# Mutating a minibinder against a polyketide cyclase

The target was a polyketide cyclase from Pseudomonadota.

Target sequence: MKTVHVEARTLAPAAEIWRLWLDVENSPQWDTDVEWSRMNGPFSVGHRGEFKLKNGPRLSFVLDEVREQQSYANTVRFFPGFHVRFTHEIRRGSGKGIVVQHGAQFSGPLAPILGLVLRKKIHAALSLAMKNMVALAERRPQPAASQAA

Starting binder sequence: DEEEDSEEDTEEEKAAKKLVVDLLEAAKRLAAEVADKLSPEERAAAYQSIYIGSYLVPVMMDDDEKRRLRRQ

Predicted complex (target, then binder):
């Protein structure tokens, strides 16, 4: 097992999902395993951030992909031999709305073993965070512009 | 209490969990045995890795949370 991912379909605008992702300091509102989170610079490739897990370690990450309103990814080095790249992607659905995907890619010499051990917990954590985030995004009013005069 | 078991672990998953626990315990024993031979920086790095690993092990040890399902 090298990756874990979850998806959700939503009528929320891509821009609203993007806004929630960029609001790193408020990400604990939907990513409830996180006590606090911050960027140490701009939200762009090569810049770092930090976060504290509830009852857990303080970790740092680096952004290695940022495509406005499309995707971003950040890599966390838990310890030598085990890294997790967290992926975030928006794509068009086949019908109305968009599909939002969150994922975790395990890498390093311990990734095959730790991937097997962690997959269920990571899948559950990603699922809960996705559910919460989409719920926040959908609380925004949809534009009412479809009413032609 | 509010958490319910999801899926039973496969034999492969059980073996991997045991291996990771064994590796963590071996790392703890080794760090203790060589602590006086490590530089302060090396000790700090070892302790940080063990701390992070110990945090991950409770996440992996879902069985304790599943046992919150006492009688029905």

All the complexes here were modelled, and every binding outcome is a prediction drawn from them, not a measurement.

## The acidic loop and the contact helices

In round 1, the model output for Glu7→Ala/Tyr51→Arg was essentially unaltered binding. Ala7, in the loop before helix 2, lost a backbone hydrogen bond to target Lys120, and binder Asp9 lost its salt bridge to that lysine. On helix 3, Tyr51 had hydrogen-bonded to the backbone of target Gly56 and rested on target Pro57, which arginine only grazed. A new hydrogen bond from binder Gln48 to the backbone of target Arg58 may have compensated. The starting design remained the parent sequence.

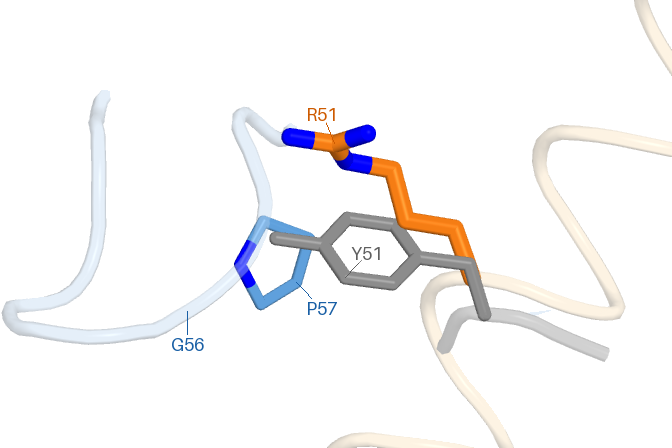
Tyr51→Arg beside target Gly56 and Pro57, with the old side chain gray, the new one orange and target residues blue. Throughout, dashed lines are the polar contacts of just the one model drawn; the discussion ignores those that don't recur across predictions.

In round 2, the predicted outcome of Glu7→Lys/Gln48→Met was a loss of binding strength. Gln48, on helix 3, had only brushed target Arg58, while Glu7 had bonded to target Lys120. A lysine near a lysine could be repulsive, but the variant had no reliable pose to confirm this.

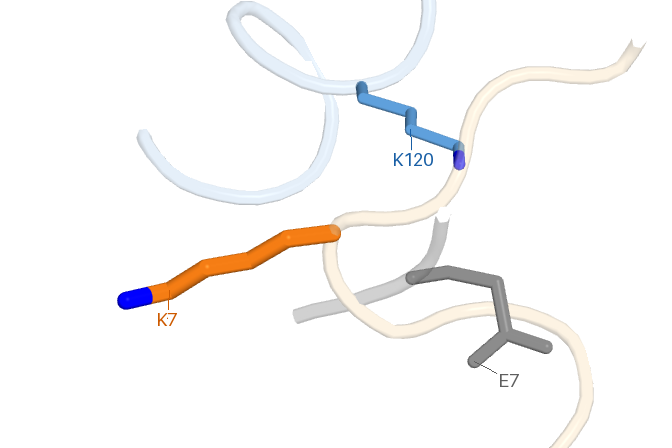
Glu7→Lys with target Lys120.

Round 3, Glu13→Val/Lys17→Leu/Asp62→Glu, weakened predicted binding and left the pose uncertain. On helix 2, Glu13 had formed salt bridges with target Arg119 and Lys120, and Lys17 had leaned on target Val117. Loop residue Asp62 had no lasting contact. Valine cannot pair with a charge, which was one plausible cost.

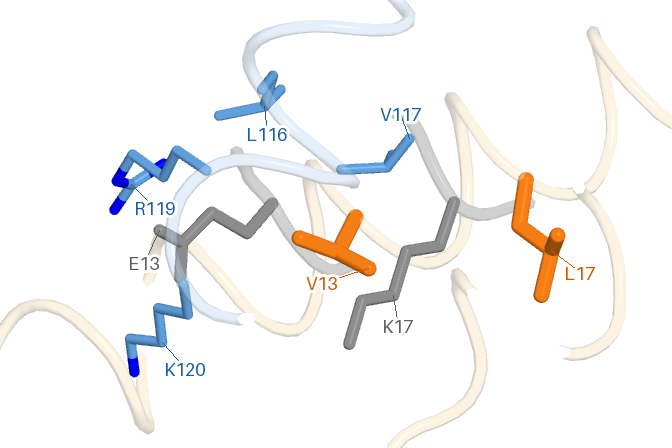
Glu13→Val and Lys17→Leu near target Leu116, Val117, Arg119 and Lys120.

What Ala16→Ile/Leu56→Arg produced in round 4 was much weaker predicted binding, with no dependable pose. Ala16, on helix 2, had sat against target Leu116, and Leu56, on helix 3, against target Phe78 and Phe82. Isoleucine may have crowded a close fit, and a charge among those aromatic rings would probably be costly to bury.

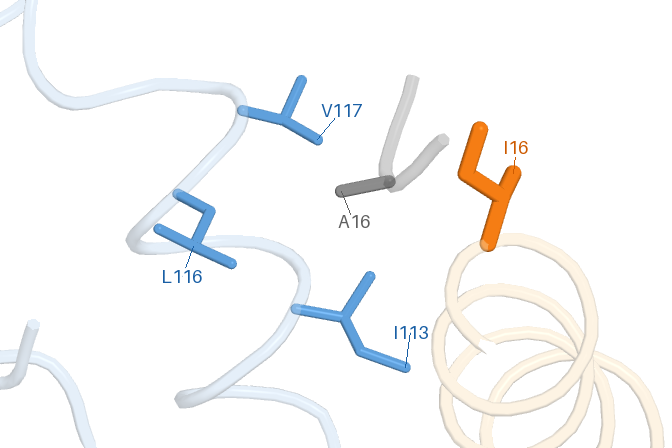
Ala16→Ile laid onto the parent's pose, near target Ile113, Leu116 and Val117.

In round 5, computed binding after Asp9→Asn/Glu13→Arg/Asp62→Glu was worse than that of the parent sequence. Asp9 and Glu13 had both paired with target Lys120. Neutralizing one and reversing the other probably suited this basic patch poorly, although the new contacts could not be established.

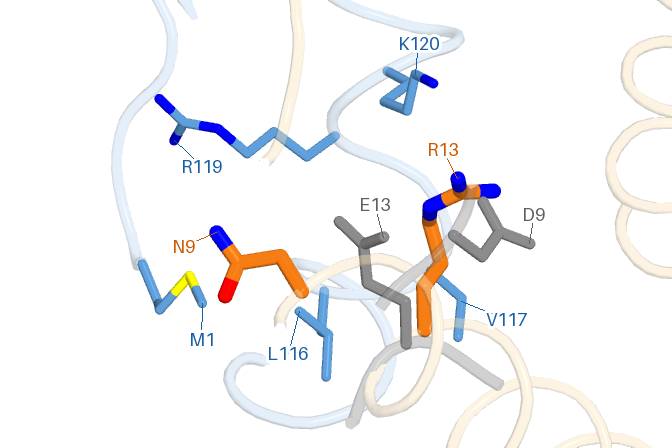
Asp9→Asn and Glu13→Arg with target Leu116, Val117, Arg119 and Lys120.

In the Lys17→Tyr/Leu56→Phe variant of round 6, the modelled association was weaker than the parent's. Rigid rings replaced the flexible side chains that had met target Val117 and target Phe78 and Phe82, respectively. With no trustworthy pose, poor shape matching was only a possible explanation.

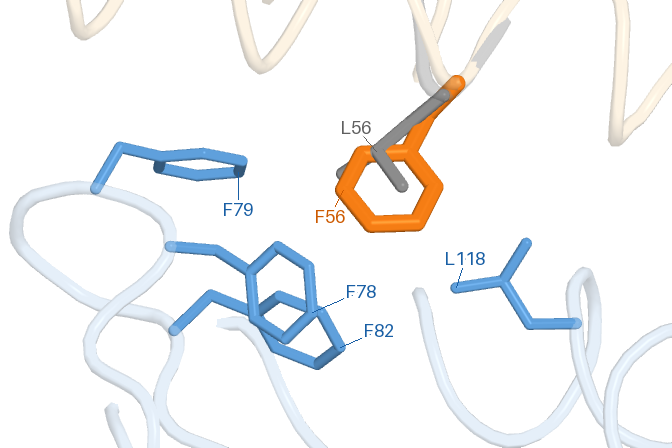
Leu56→Phe among target Phe78, Phe79, Phe82 and Leu118.

For Asp9→Tyr/Glu65→Ala in round 7, the model returned impaired binding and no settled placement. Glu65, on helix 4, had made no stable contact, so suspicion fell on replacing Asp9, the partner of target Lys120, with a bulky neutral ring.

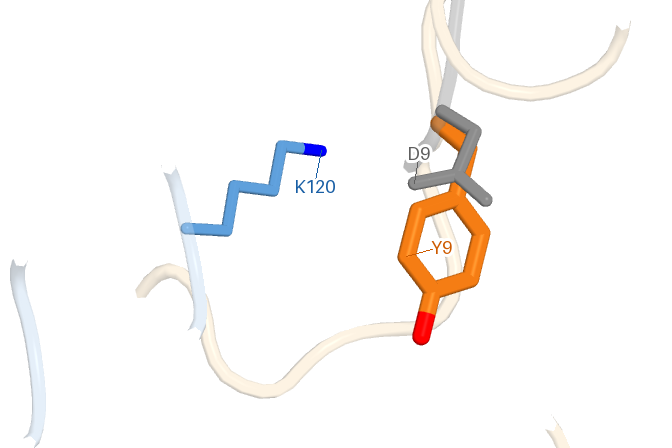
Asp9→Tyr laid onto the parent's pose, beside target Lys120.

## Around target Phe79 and Leu116

In round 8, the predicted effect of Asp1→Pro/Gln48→Phe/Ser49→His was a loss in engagement. The binder's first residue had made no lasting contact. On helix 3, Gln48 had skimmed target Arg58, and Ser49 target Phe79 and Pro80. The variant could not be placed reliably, and those faint contacts did not explain the result.

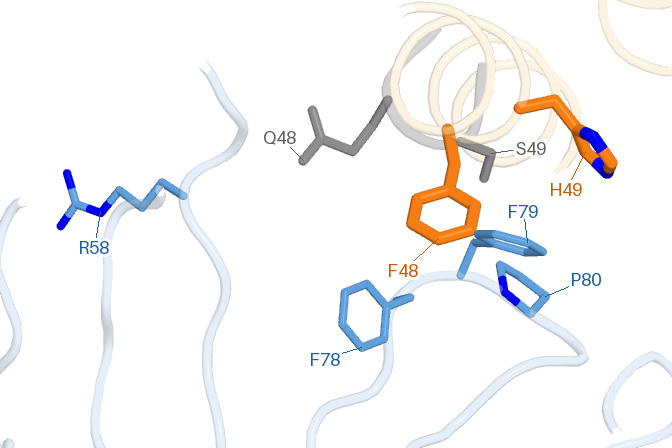
Gln48→Phe and Ser49→His laid onto the parent's pose, near target Arg58, Phe78, Phe79 and Pro80.

Round 9, Asp5→Glu/Ser49→Phe, strengthened predicted binding and became the parent sequence. Position 5, on helix 1, stayed out of steady contact, whereas Phe49 settled against target Phe79, which serine had hardly reached. Binder Gln48 also met that ring and hydrogen-bonded to the backbone of target Phe78, while binder Tyr51 bonded to the backbone of target Arg58. These gains apparently outweighed some packing lost by binder Ile52, Leu56 and Met60, though neither mutation was tested alone.

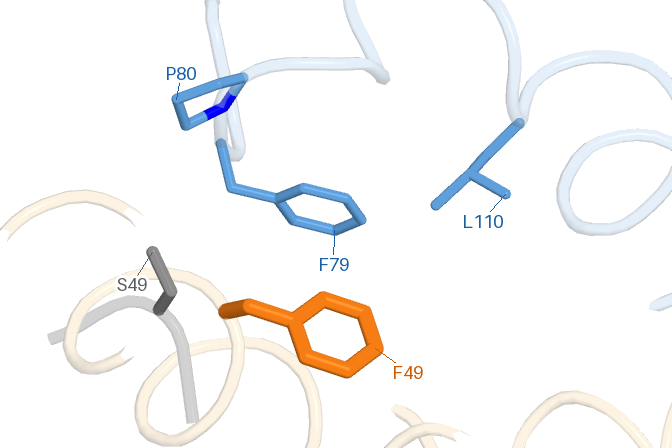
Ser49→Phe with target Phe79, Pro80 and Leu110.

In round 10, Glu13→Pro/Tyr51→Lys/Lys66→His yielded weaker computed binding. Pro13 gave up glutamate's packing against target Leu116 and salt bridge to target Lys120, and binder Asp9 lost its bridge too. Lys51 kept none of tyrosine's hold on target Pro57 and Arg58. His66 removed a positive charge on helix 4 that had been close to target Lys121, but any relief was evidently insufficient.

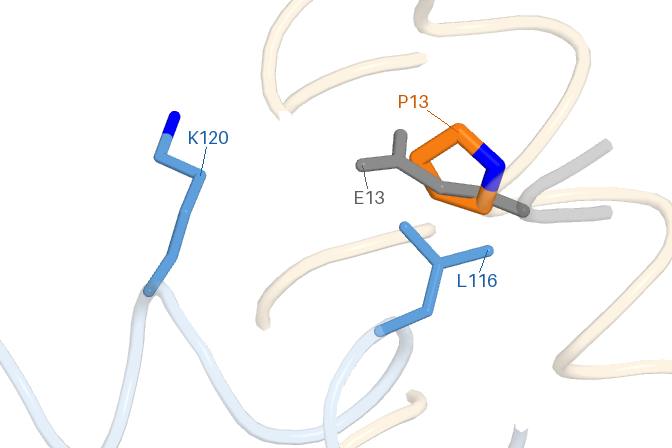
Glu13→Pro beside target Leu116 and Lys120.

Predicted binding after round 11's Glu8→Pro/Phe49→Asn fell below that of the parent sequence. In the loop, Pro8 gained a backbone hydrogen bond to target Lys120. Asn49 still lay against target Phe79, but binder Gln48 let go of target Phe78 and Phe79, and binder Tyr51 switched its hydrogen bond from target Arg58 to Gly56. A polar amide may have supported that local arrangement less well.

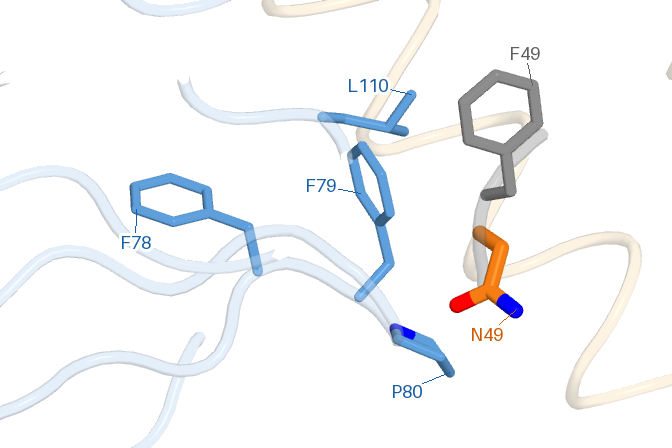
Phe49→Asn near target Phe78, Phe79, Pro80 and Leu110.

In round 12's Asp9→Thr/Ala16→Leu variant, the expected binding was far weaker than the parent's, and no convincing pose emerged. Threonine removed the charge facing target Lys120, and leucine added bulk where alanine had met target Leu116. The resemblance to round 4 suggested limited room at binder position 16.

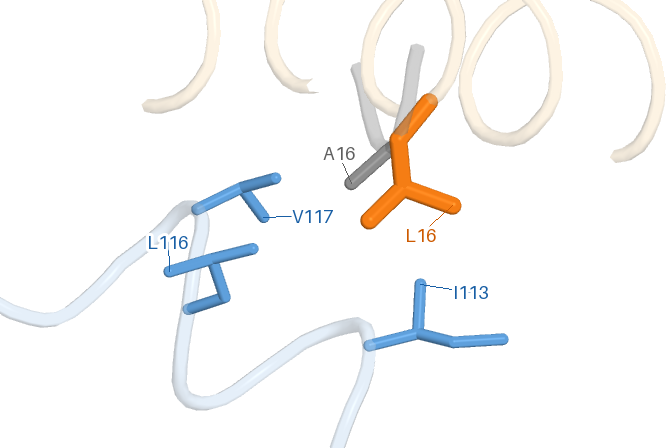
Ala16→Leu with target Ile113, Leu116 and Val117.

In round 13, the model gave Glu8→Pro/Ile52→Val improved binding, and both mutations were carried forward. Pro8 again made a backbone hydrogen bond to target Lys120, which Glu8 had scarcely contacted. The smaller Val52, on helix 3, retained target Pro57, Phe78 and Phe79, and binder Gln48 now reached target Pro80. Proline may have steadied the loop, or valine eased the fit. The result also pointed to Asn49 as the likelier liability in round 11.

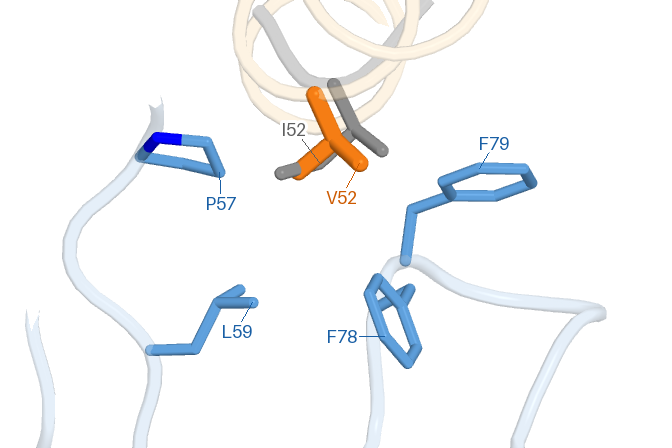
Ile52→Val among target Pro57, Leu59, Phe78 and Phe79.

The predicted result of Ala16→Gly/Gln48→His in round 14 was a large loss. Gly16 no longer rested on target Leu116 and only grazed target Ile113 and Val117. His48 kept the contacts with target Phe78 and Phe79 but not Pro80, and binder Ala45, Tyr51 and Leu56 also shed contacts. Glycine lacks alanine's methyl group and tends to destabilize helices, so position 16 seemed intolerant of shrinking as well as growing.

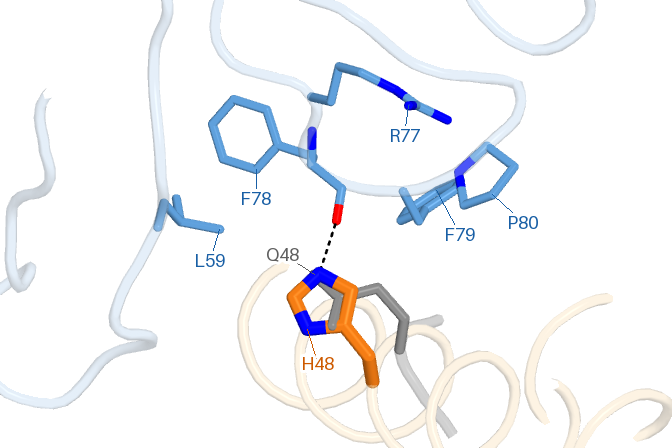
Gln48→His near target Arg77, Phe78, Phe79 and Pro80.

Round 15, Gln48→His/Pro58→Gly, tightened modelled binding and supplied the next parent sequence. His48 kept the hydrogen bond to the backbone of target Phe78 but lost glutamine's packing. Binder position 58 had no steady contact before or after, yet binder Leu56 traded target Leu118 for Phe78 and Phe82, and Tyr51 returned to target Gly56. Removing a proline may have let helix 3 reseat. Since His48 appeared in both rounds, Gly16 was the probable problem in round 14.

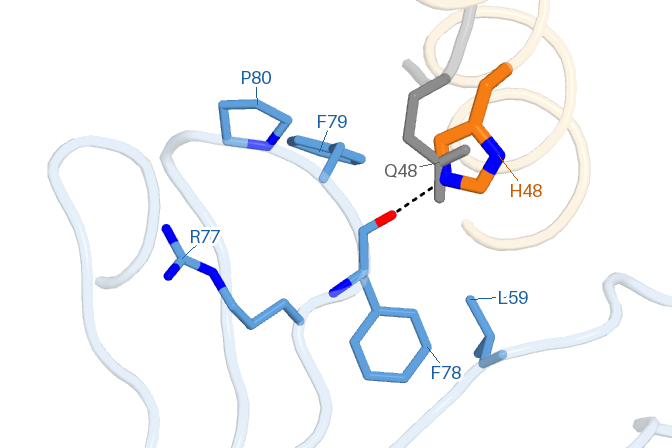
Gln48→His with target Leu59, Phe78, Phe79 and Pro80.

## The loop at target Lys120 and the face of helix 3

What Asp9→Leu/Met60→Leu gave in round 16 was weaker predicted binding. Leu9 merely brushed target Lys120 where aspartate had formed a salt bridge, and binder Glu7 lost its backbone hydrogen bond there. On helix 3, Leu60 lost methionine's contact with target Val117, perhaps because the branched side chain had less reach.

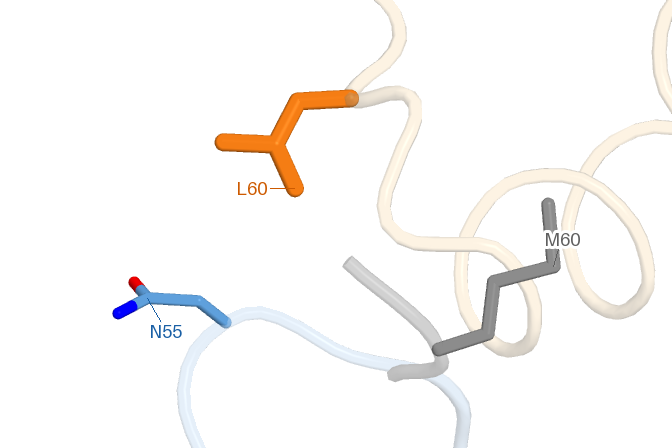
Met60→Leu with target Asn55, the old binder laid onto the new pose.

In round 17, computed binding after Pro8→Trp/Asp9→Trp was far worse than the parent's. Trp8 kept the backbone hydrogen bond and lay against target Lys120, while Trp9 exchanged the salt bridge for packing against target Lys121. However, binder Glu7 lost its hydrogen bond, and binder Glu13 and Val20 came away from target Leu116 and Val117, respectively. The large rings may have made their contacts at the expense of helix 2.

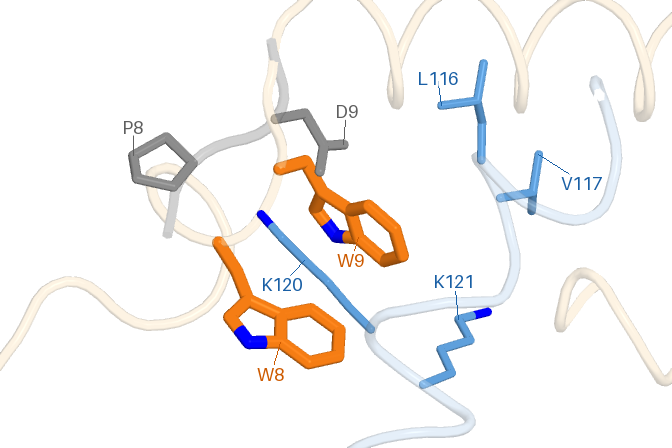
Pro8→Trp and Asp9→Trp near target Leu116, Val117, Lys120 and Lys121.

The Glu7→Leu/Phe49→Ser/Asp62→Ser variant of round 18 was predicted to bind more strongly than the parent sequence, and replaced it. Leu7 preserved the backbone hydrogen bond to target Lys120. Ser49 only skimmed target Phe79 and Pro80, Ser62 came lightly against target Lys121, and binder His48 moved its hydrogen bond from the backbone of target Phe78 to that of Arg58. With both the Phe49 packing and the Asp9 salt bridge gone from the binder, the contacts did not readily explain the gain.

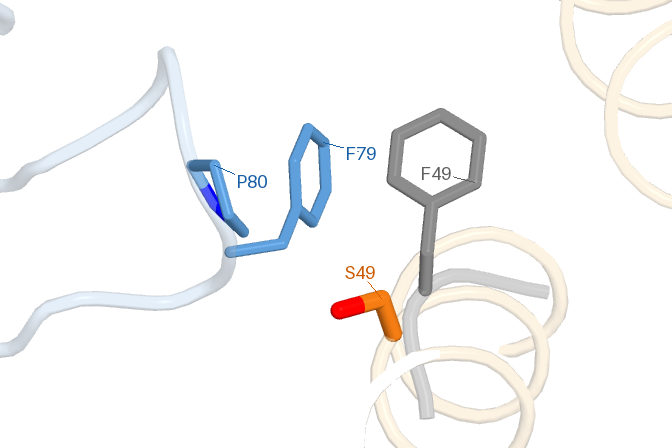
Phe49→Ser beside target Phe79 and Pro80.

In round 19, the model output for Glu4→Arg/Tyr55→Arg was severely impaired binding, without a reliable pose. Glu4, on helix 1, had only grazed target Lys120, but Tyr55, on helix 3, had spread across target Leu53, Asn55, Gly56 and Pro57. Losing that broad aromatic contact probably hurt, and added positive charge near a basic site may have contributed.

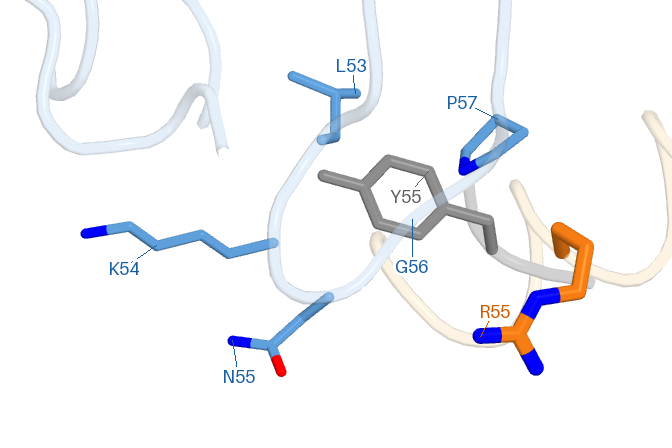
Tyr55→Arg with target Leu53, Lys54, Asn55, Gly56 and Pro57.

## The interface as a whole

The best design came from round 18, with predicted binding far better than the start and a confidently modelled interface. It carried Asp5→Glu/Glu7→Leu/Glu8→Pro/Gln48→His/Ile52→Val/Pro58→Gly/Asp62→Ser, with position 49 back at serine.

Final binder sequence: DEEEESLPDTEEEKAAKKLVVDLLEAAKRLAAEVADKLSPEERAAAYHSIYVGSYLVGVMMSDDEKRRLRRQ

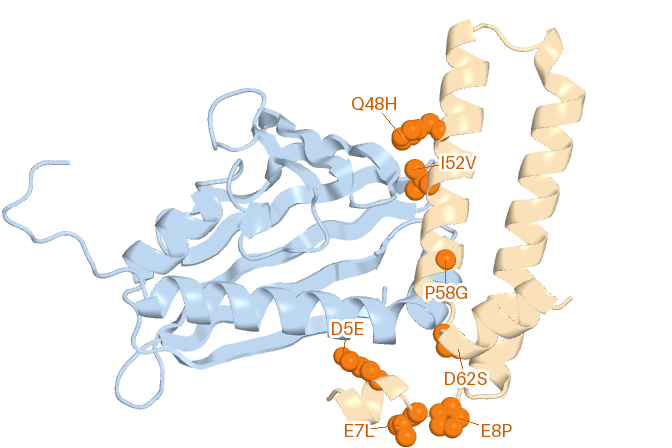
The final complex, with the target pale blue, the binder pale orange and side chains that differ from the start as orange spheres.

Because mutations always came in groups, preferences at single positions remained inferences. On binder helix 2, the predictions favored alanine at 16, since every variant with a larger or smaller residue there fared far worse. They also favored glutamate at 13, facing target Arg119 and Lys120. Binder Lys17, Leu19 and Val20 supplied aliphatic packing against target Ile113, Leu114 and Val117.

On helix 3, they favored tyrosines at 51 and 55 over target Gly56 and Pro57, a side chain at 48 able to hydrogen-bond to the target backbone, and aliphatic Val52 and Leu56 against the target's phenylalanines. Binder Val59 and Met60 covered target Leu118 and Val117. Position 49 accepted serine or phenylalanine, and replacing Pro58 accompanied a gain.

In the binder's loop, they favored a backbone hydrogen bond to target Lys120 and keeping Asp9, even though its salt bridge proved dispensable. They argued against bulky rings in that loop, resizing Ala16, and placing positive charge beside the target's basic patch or at binder positions 55 and 56.